Fitting a nanobody to a YCII-related protein

How can a binder cover a greasy patch that has charges all around it? That is the problem posed by this site on a bacterial YCII-related domain-containing protein, where leucine, valine, methionine and aromatic side chains lie among arginines and acidic residues. Burying nonpolar surface is generally favorable, but a polar group that loses its water needs a new partner. Every structure and outcome described here is computed, and none has been measured.

The target's sequence is: MTRPTFLYVLRLAANLQQDSAWTDRERGLVGAHFQYLKAATEAGQVLLAGRTNEPLDKTFGLVIFEADDESAARRFMEGDPAVKAGVMLATLHPYAVALKR

The starting nanobody, of 126 residues, is: DVQLVESGGGLVQAGGSLRVSCAASGRTDIINAVGWFRQAPGKEREFVAAIRWYDGKTYYADSVKGRFTISRDSAKNTVYLQMNSLKPEDTAVYYCAANQAWFSVPGSAEKFYDYWGQGTQVTVSS

Predicted complex (target, then binder):
């Protein structure tokens, strides 16, 4: 049985798009964000998570994951420590995996 | 997984120079930054320098600024630490470390580095 698939797209908050704005607080939150996604990937909920290798003002991340419905998907996205703390802004999208290796 | 292997450590006289190397292999596409840390006997491991993978921006501890230079050979997935004007207090095991945290400026605390090499000994004699 396959749960519906969703995507959330991540970008850094505007104030963090400059190197000089970063403190260990933001680094810690980004670390927690990574661990959140790592655990969800190991549990099978996240199918793929990644980011572009681009400067801070252009880089974005993608999280492709399964959830029972849109409400559950939104709770998962908003539970992300970086989203919750406002270090990253996120948008949620219903998604279809058309091709996969 | 990222694998890191240091080399180039040794004995050098104060005022001398030494270059240590860190070869990265495996999932090098997930690296955000590579850094050098060092640990002298009986001391905590401390940050030395880091280089951000995608643009090569460098970061240095105050104690090594002007003396040490971190650089990268992207063709070989190798990071170098050129250490000039060495002092006996630079004696330590030097560790290469990699940070994979997304969307971040690399920090100096070791807890932000996810992969570690085995270390290479640098000894500066007076």

Residues are numbered sequentially along each chain, without an antibody numbering scheme. In the starting model, the nanobody's CDR3 loop supplies most of the contact, while CDR1 and CDR2 add polar interactions. Each variant is built on the best design so far, called the reference, and compared with it.

What happens when D55Q in CDR2 is combined with F103M in CDR3? The pair is predicted to be beneficial and becomes the reference. The binder's Asp55 had no steady partner, whereas Gln55 rests against target Glu54 and hydrogen-bonds to its backbone. Met103 keeps most of phenylalanine's target neighbors, including Leu12, Arg51 and Met88, and also reaches Leu10 and Arg11. The binder's Tyr54 meanwhile loses touch with target Glu54 and Pro55. Removing a negative charge near a glutamate could help, as could a more pliable nonpolar side chain, but the two effects cannot be separated.

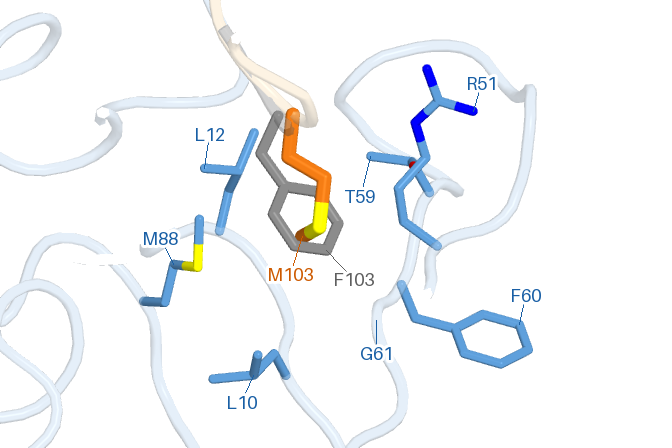
F103M is shown with the old side chain in gray, the new one in orange and target residues, including Leu12, Arg51 and Met88, in blue. Dashes in these pictures mark polar contacts in a single prediction; some don't hold up in repeat predictions, and the text doesn't count them.

How does F112Y in CDR3 fare? It comes out behind in the prediction. The binder's Phe112 lies against Asp24 and Arg27 on a target helix, and tyrosine keeps these contacts while adding a hydrogen bond to Asp24. The contacts do not explain the loss, though the new bond may fail to repay the cost of taking water from its partners.

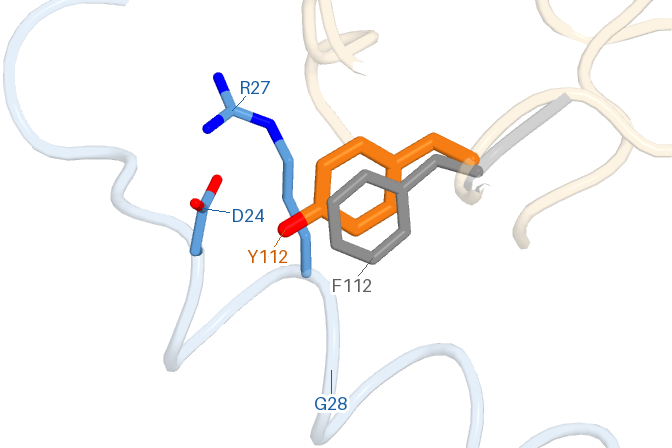
F112Y is shown beside target Asp24, Arg27 and Gly28.

What about F112L at the same position? This variant also scores below the reference. Leucine still touches target Arg27 but no longer reaches Asp24. A flat ring probably covers this part of the helix better than a shorter, branched side chain, so Phe112 stays.

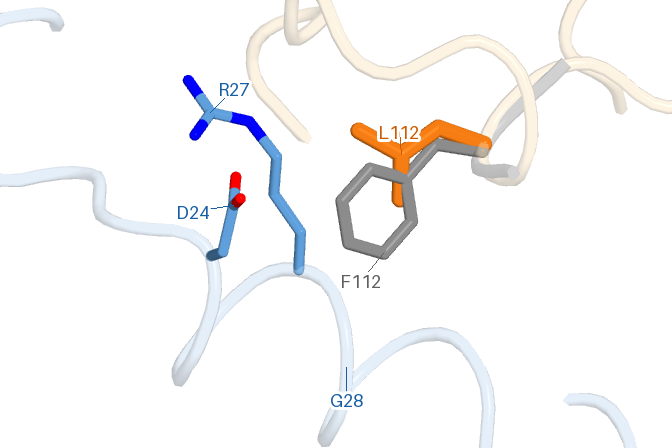
F112L is shown with target Asp24, Arg27 and Gly28.

What follows from making M103H and G107W together in CDR3? The prediction is strongly deleterious. In the reference, the binder's Met103 sits in a largely nonpolar pocket by target Leu12 and Met88, and its Gly107 only grazes target Arg27. The variant cannot be placed reliably on the target, so its contacts are unknown. A polar ring in the pocket or great bulk in place of glycine could each be responsible.

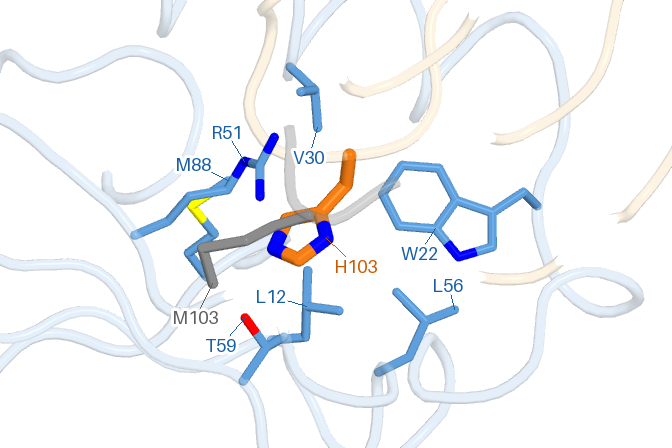
M103H is shown with target residues including Leu12, Trp22, Arg51 and Met88.

How do S104G and P106F affect CDR3? Together they score far below the reference, and no dependable binding arrangement emerges. The binder's Ser104 had touched target Trp22 and Val30, while its Pro106 had only brushed target Arg27. Adding a glycine and removing a proline both free the backbone, so the loop may lose its shape, although neither change is tested alone.

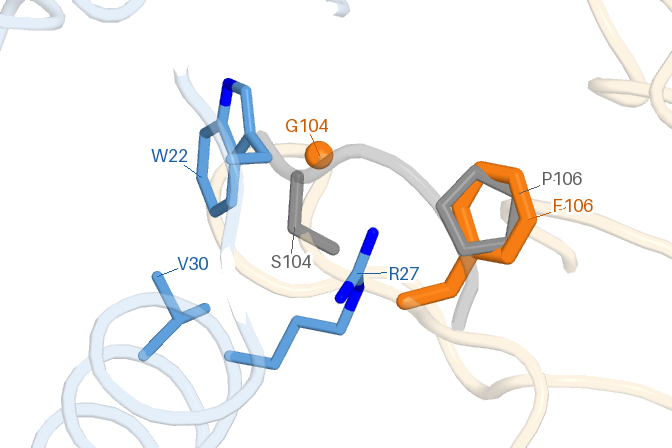
S104G and P106F are shown near target Trp22, Arg27 and Val30, with the variant laid onto the earlier design's pose.

What does K57L in CDR2 do alongside G107L in CDR3? This variant falls far behind in the prediction, again without a trustworthy model of the complex. In the reference, the binder's Lys57 and Gly107 make only marginal contact with target Asp19 and Arg27, respectively. Leucine removes a positive charge near an acid at one position and adds bulk at the other, and either could matter.

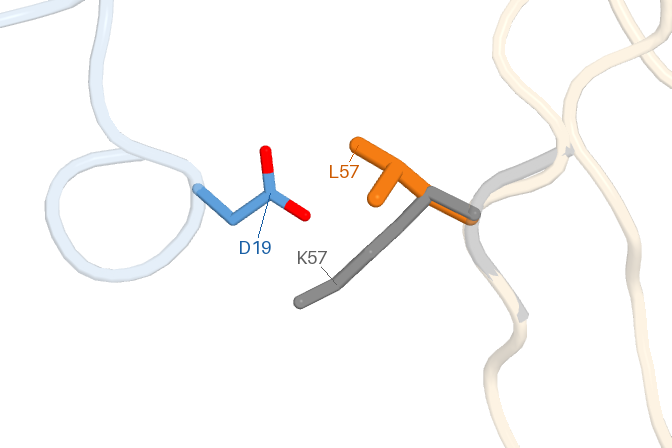
K57L is shown near target Asp19, with the variant laid onto the earlier design's pose.

What is the effect of S104Y alone in CDR3? It is predicted to be beneficial and is carried forward. Where serine touched target Trp22 and Val30, tyrosine also reaches Leu12, Arg51, Leu56, Thr59 and Met88. Its ring appears to take over much of the pocket that the binder's Met103 occupied, and in the new reference that methionine lies against target Arg27. The binder's Arg52 loses its salt bridge to target Asp19 and comes close to the like-charged target Arg51, but filling the pocket seems to outweigh this cost.

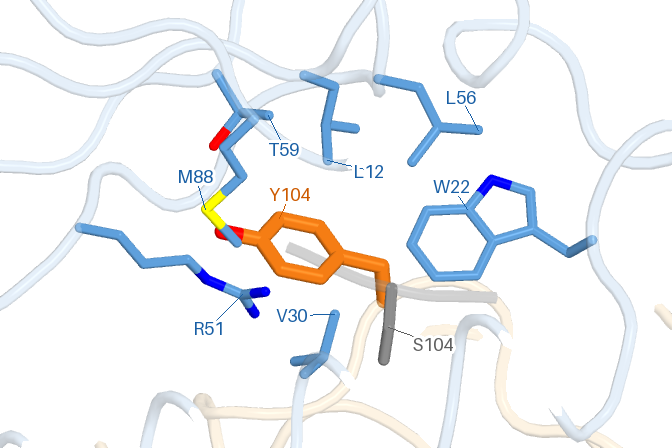
S104Y is shown among target Leu12, Trp22, Val30, Arg51, Leu56, Thr59 and Met88.

How does Q55G in CDR2 perform with Y104I in CDR3? The combination is predicted to be strongly deleterious. Glycine gives up the glutamine's hold on target Glu54 and Pro55. Isoleucine retains target Leu12, Trp22, Val30 and Arg51 but falls short of Leu56, Thr59 and Met88, and the binder's Met103 loses its backbone hydrogen bond to target Arg51. The salt bridge from binder Arg52 to target Asp19 returns without rescuing the variant. Both changes remove contacts, so the blame cannot be assigned.

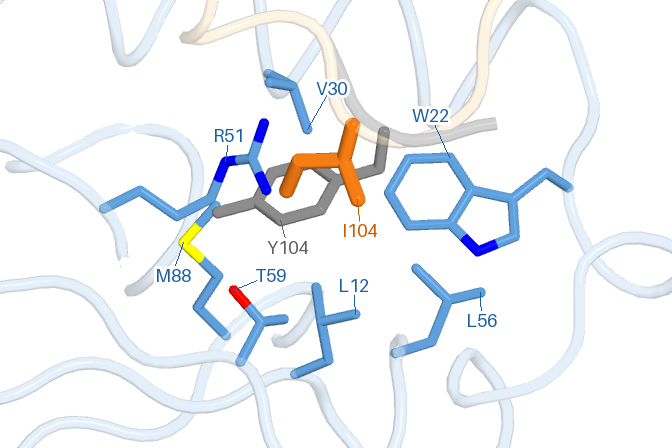
Y104I is shown with target residues including Leu12, Trp22, Leu56 and Met88.

Where does N32R in CDR1, paired with F112Y in CDR3, leave the design? It comes out behind the reference in the prediction. The binder's Asn32 had hydrogen-bonded to target Arg51, and arginine replaces that bond with a close approach of positive charges. Tyr112 again bonds to target Asp24, and the binder's Arg52 and Lys57 form salt bridges to target Asp19. Repulsion is a plausible cost, but F112Y already scored lower on its own, so the share of N32R is uncertain.

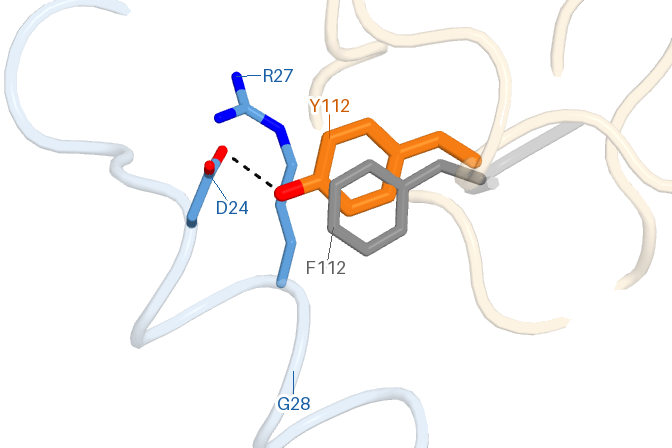
F112Y is shown next to target Asp24, Arg27 and Gly28.

What does G107D do in CDR3? It scores far below the reference. Aspartate turns glycine's glancing contact with target Arg27 into a salt bridge, but also lies near the negative charge of target Asp24. The binder's Val105 loses its backbone hydrogen bond to target Arg27 and its contact with Leu56, while binder Phe112 lets go of Asp24. These losses suggest that a side chain here disturbs the seating of the surrounding loop.

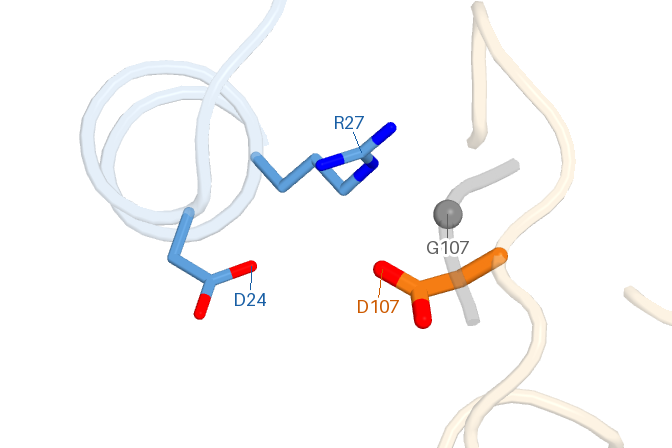
G107D is shown beside target Asp24 and Arg27.

What comes of Y54Q in CDR2 together with Y104I in CDR3? The variant lands far behind in the prediction. The binder's Gln54 touches target Asn53 just as tyrosine did. Ile104 again misses target Leu56, Thr59 and Met88, and the backbone bond from binder Met103 to target Arg51 again disappears. The repeated pattern points toward an underfilled pocket, although Y104I is never tested by itself.

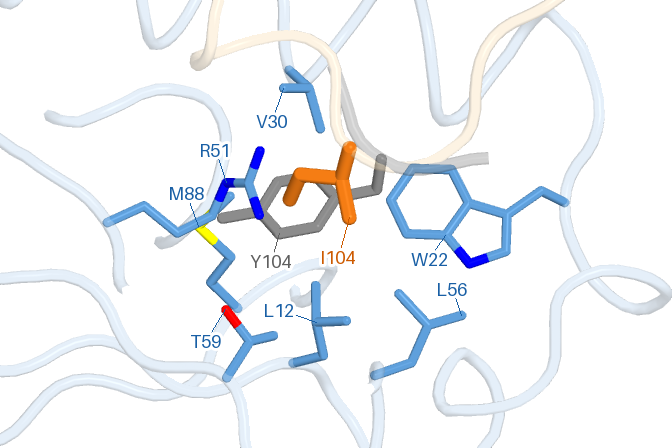
Y104I is shown with target residues including Val30, Arg51, Thr59 and Met88.

How does M103I in CDR3 compare? It is predicted to be deleterious. The binder's methionine lies along target Arg27 and hydrogen-bonds through its backbone to target Arg51, whereas isoleucine only skims Arg27 and Val30. Being shorter and branched near the backbone, it may lack the reach and flexibility this position needs.

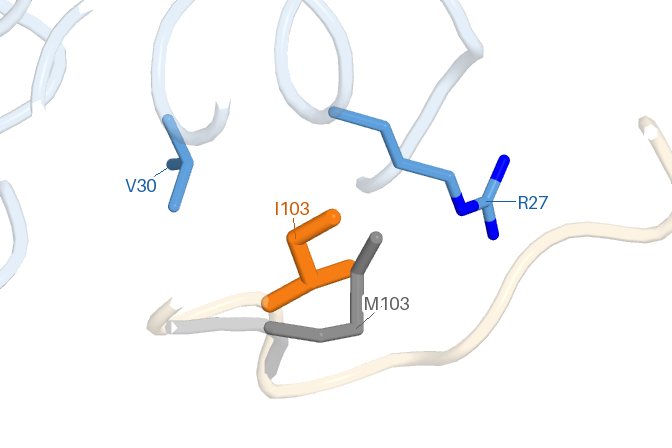
M103I is shown near target Arg27 and Val30.

What difference does Y54F make in CDR2? The change is predicted to be neutral, and the reference keeps its tyrosine. Either ring rests against Asn53 in a target loop, which suggests that the hydroxyl contributes little.

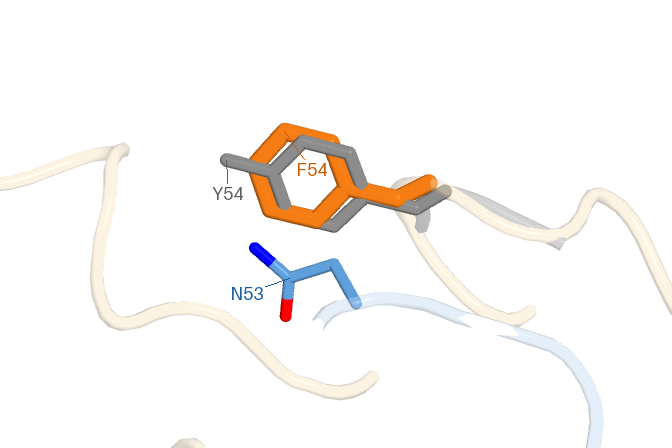
Y54F is shown beside target Asn53.

What is the result of G107Q in CDR3? The prediction is strongly deleterious. Glutamine finds no lasting partner where glycine grazed target Arg27, and the nanobody shifts on the target. Its Ala101 loses a backbone hydrogen bond to target Arg51, and new salt bridges from its Arg52 and Lys57 to target Asp19 do not compensate. Every variant replacing Gly107, whether with a charged, polar or nonpolar residue, scores far lower, so the loop probably needs glycine's small size or backbone freedom.

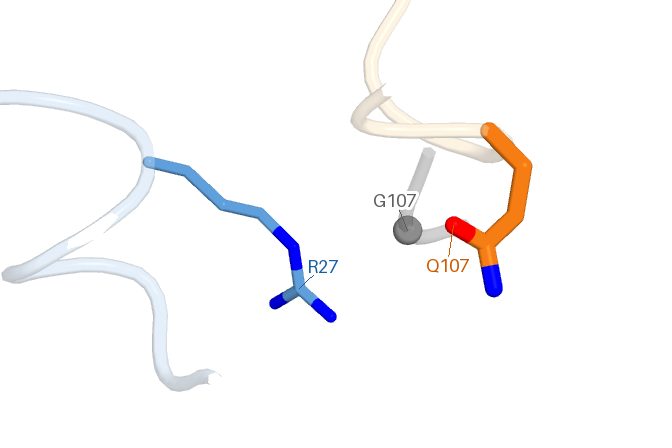
G107Q is shown near target Arg27.

How does the design respond to Y104R in CDR3? It scores below the reference. Arginine keeps contact with target Trp22 and Arg51 but gives up the rest of the tyrosine's pocket, including Leu12, Val30 and Met88. It also brings a positive charge near target Arg51. Length alone seems insufficient for a pocket that is mostly nonpolar.

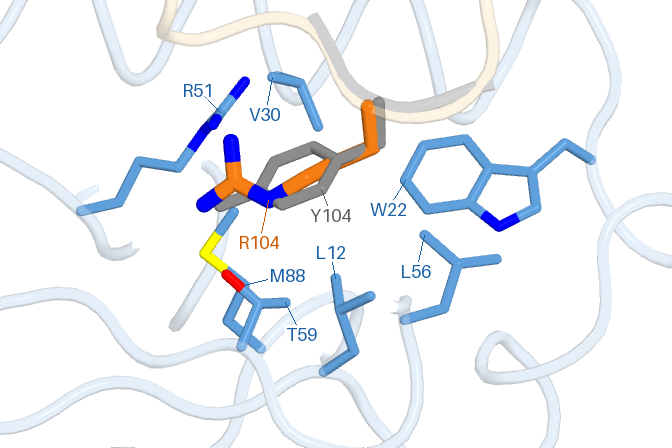
Y104R is shown with target residues including Leu12, Trp22, Arg51 and Met88.

What happens with W102Y and A109S, both in CDR3? The pair comes out ahead in the prediction and becomes the reference. The binder's Tyr102 meets target Val30, Gly31 and Phe34, as tryptophan did, and its Ser109, like alanine, scarcely reaches target Asp24. Binder Met103 gains contact with target Val30, while binder Lys57 and Val105 lose touch with target Asp19 and Leu56, respectively. The smaller ring may let the loop settle better, but the contacts give no clear explanation and neither change can be credited alone.

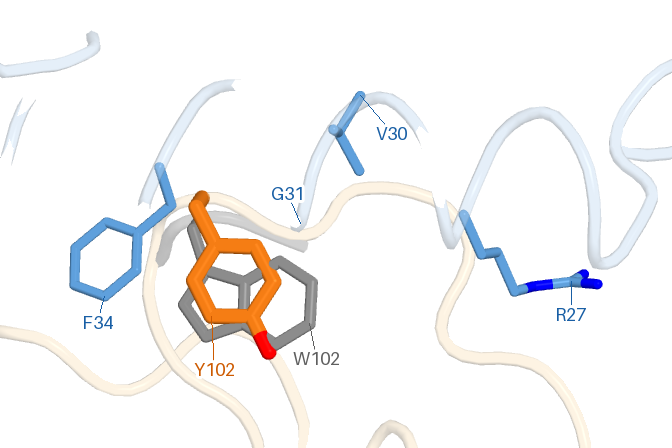
W102Y is shown with target Arg27, Val30, Gly31 and Phe34.

The best design overall carries D55Q, W102Y, F103M, S104Y and A109S. It scores far above the starting nanobody, and its interface is predicted with confidence.

Its sequence is: DVQLVESGGGLVQAGGSLRVSCAASGRTDIINAVGWFRQAPGKEREFVAAIRWYQGKTYYADSVKGRFTISRDSAKNTVYLQMNSLKPEDTAVYYCAANQAYMYVPGSSEKFYDYWGQGTQVTVSS

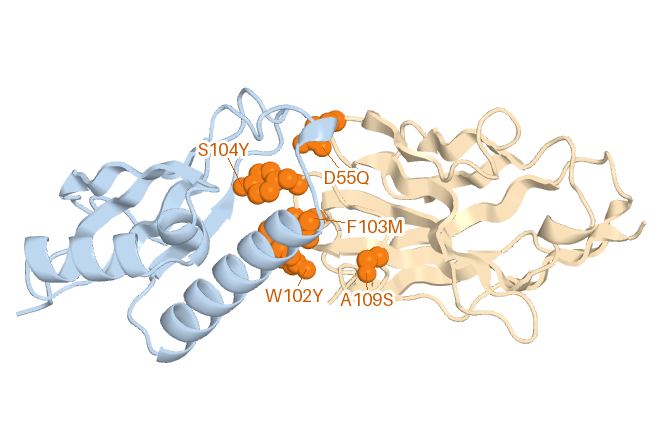
The whole final complex is shown with the target in pale blue, the binder in pale orange and the side chains that differ from the start as orange spheres.

For this target, the predictions favor an interface carried by binder positions 102 to 105. Tyr104 offers the clearest lesson, with a large, uncharged ring filling the pocket lined by target Leu12, Trp22, Val30, Leu56 and Met88. Around it, the favored design has an aromatic ring at 102 against target Phe34, a long, flexible methionine at 103, and Val105 bonded through its backbone to target Arg27. Glycine is preferred at 107 and phenylalanine at 112. Neutral amides at binder positions 32 and 55 supply hydrogen bonds to target Arg51 and Glu54, while position 54 accepts tyrosine or phenylalanine.

The predictions argue against a side chain at 107, a short or charged residue at 104 and isoleucine at 103. They also caution against trading nonpolar packing or backbone hydrogen bonds for salt bridges, since several variants gain a charge pair and still fall behind.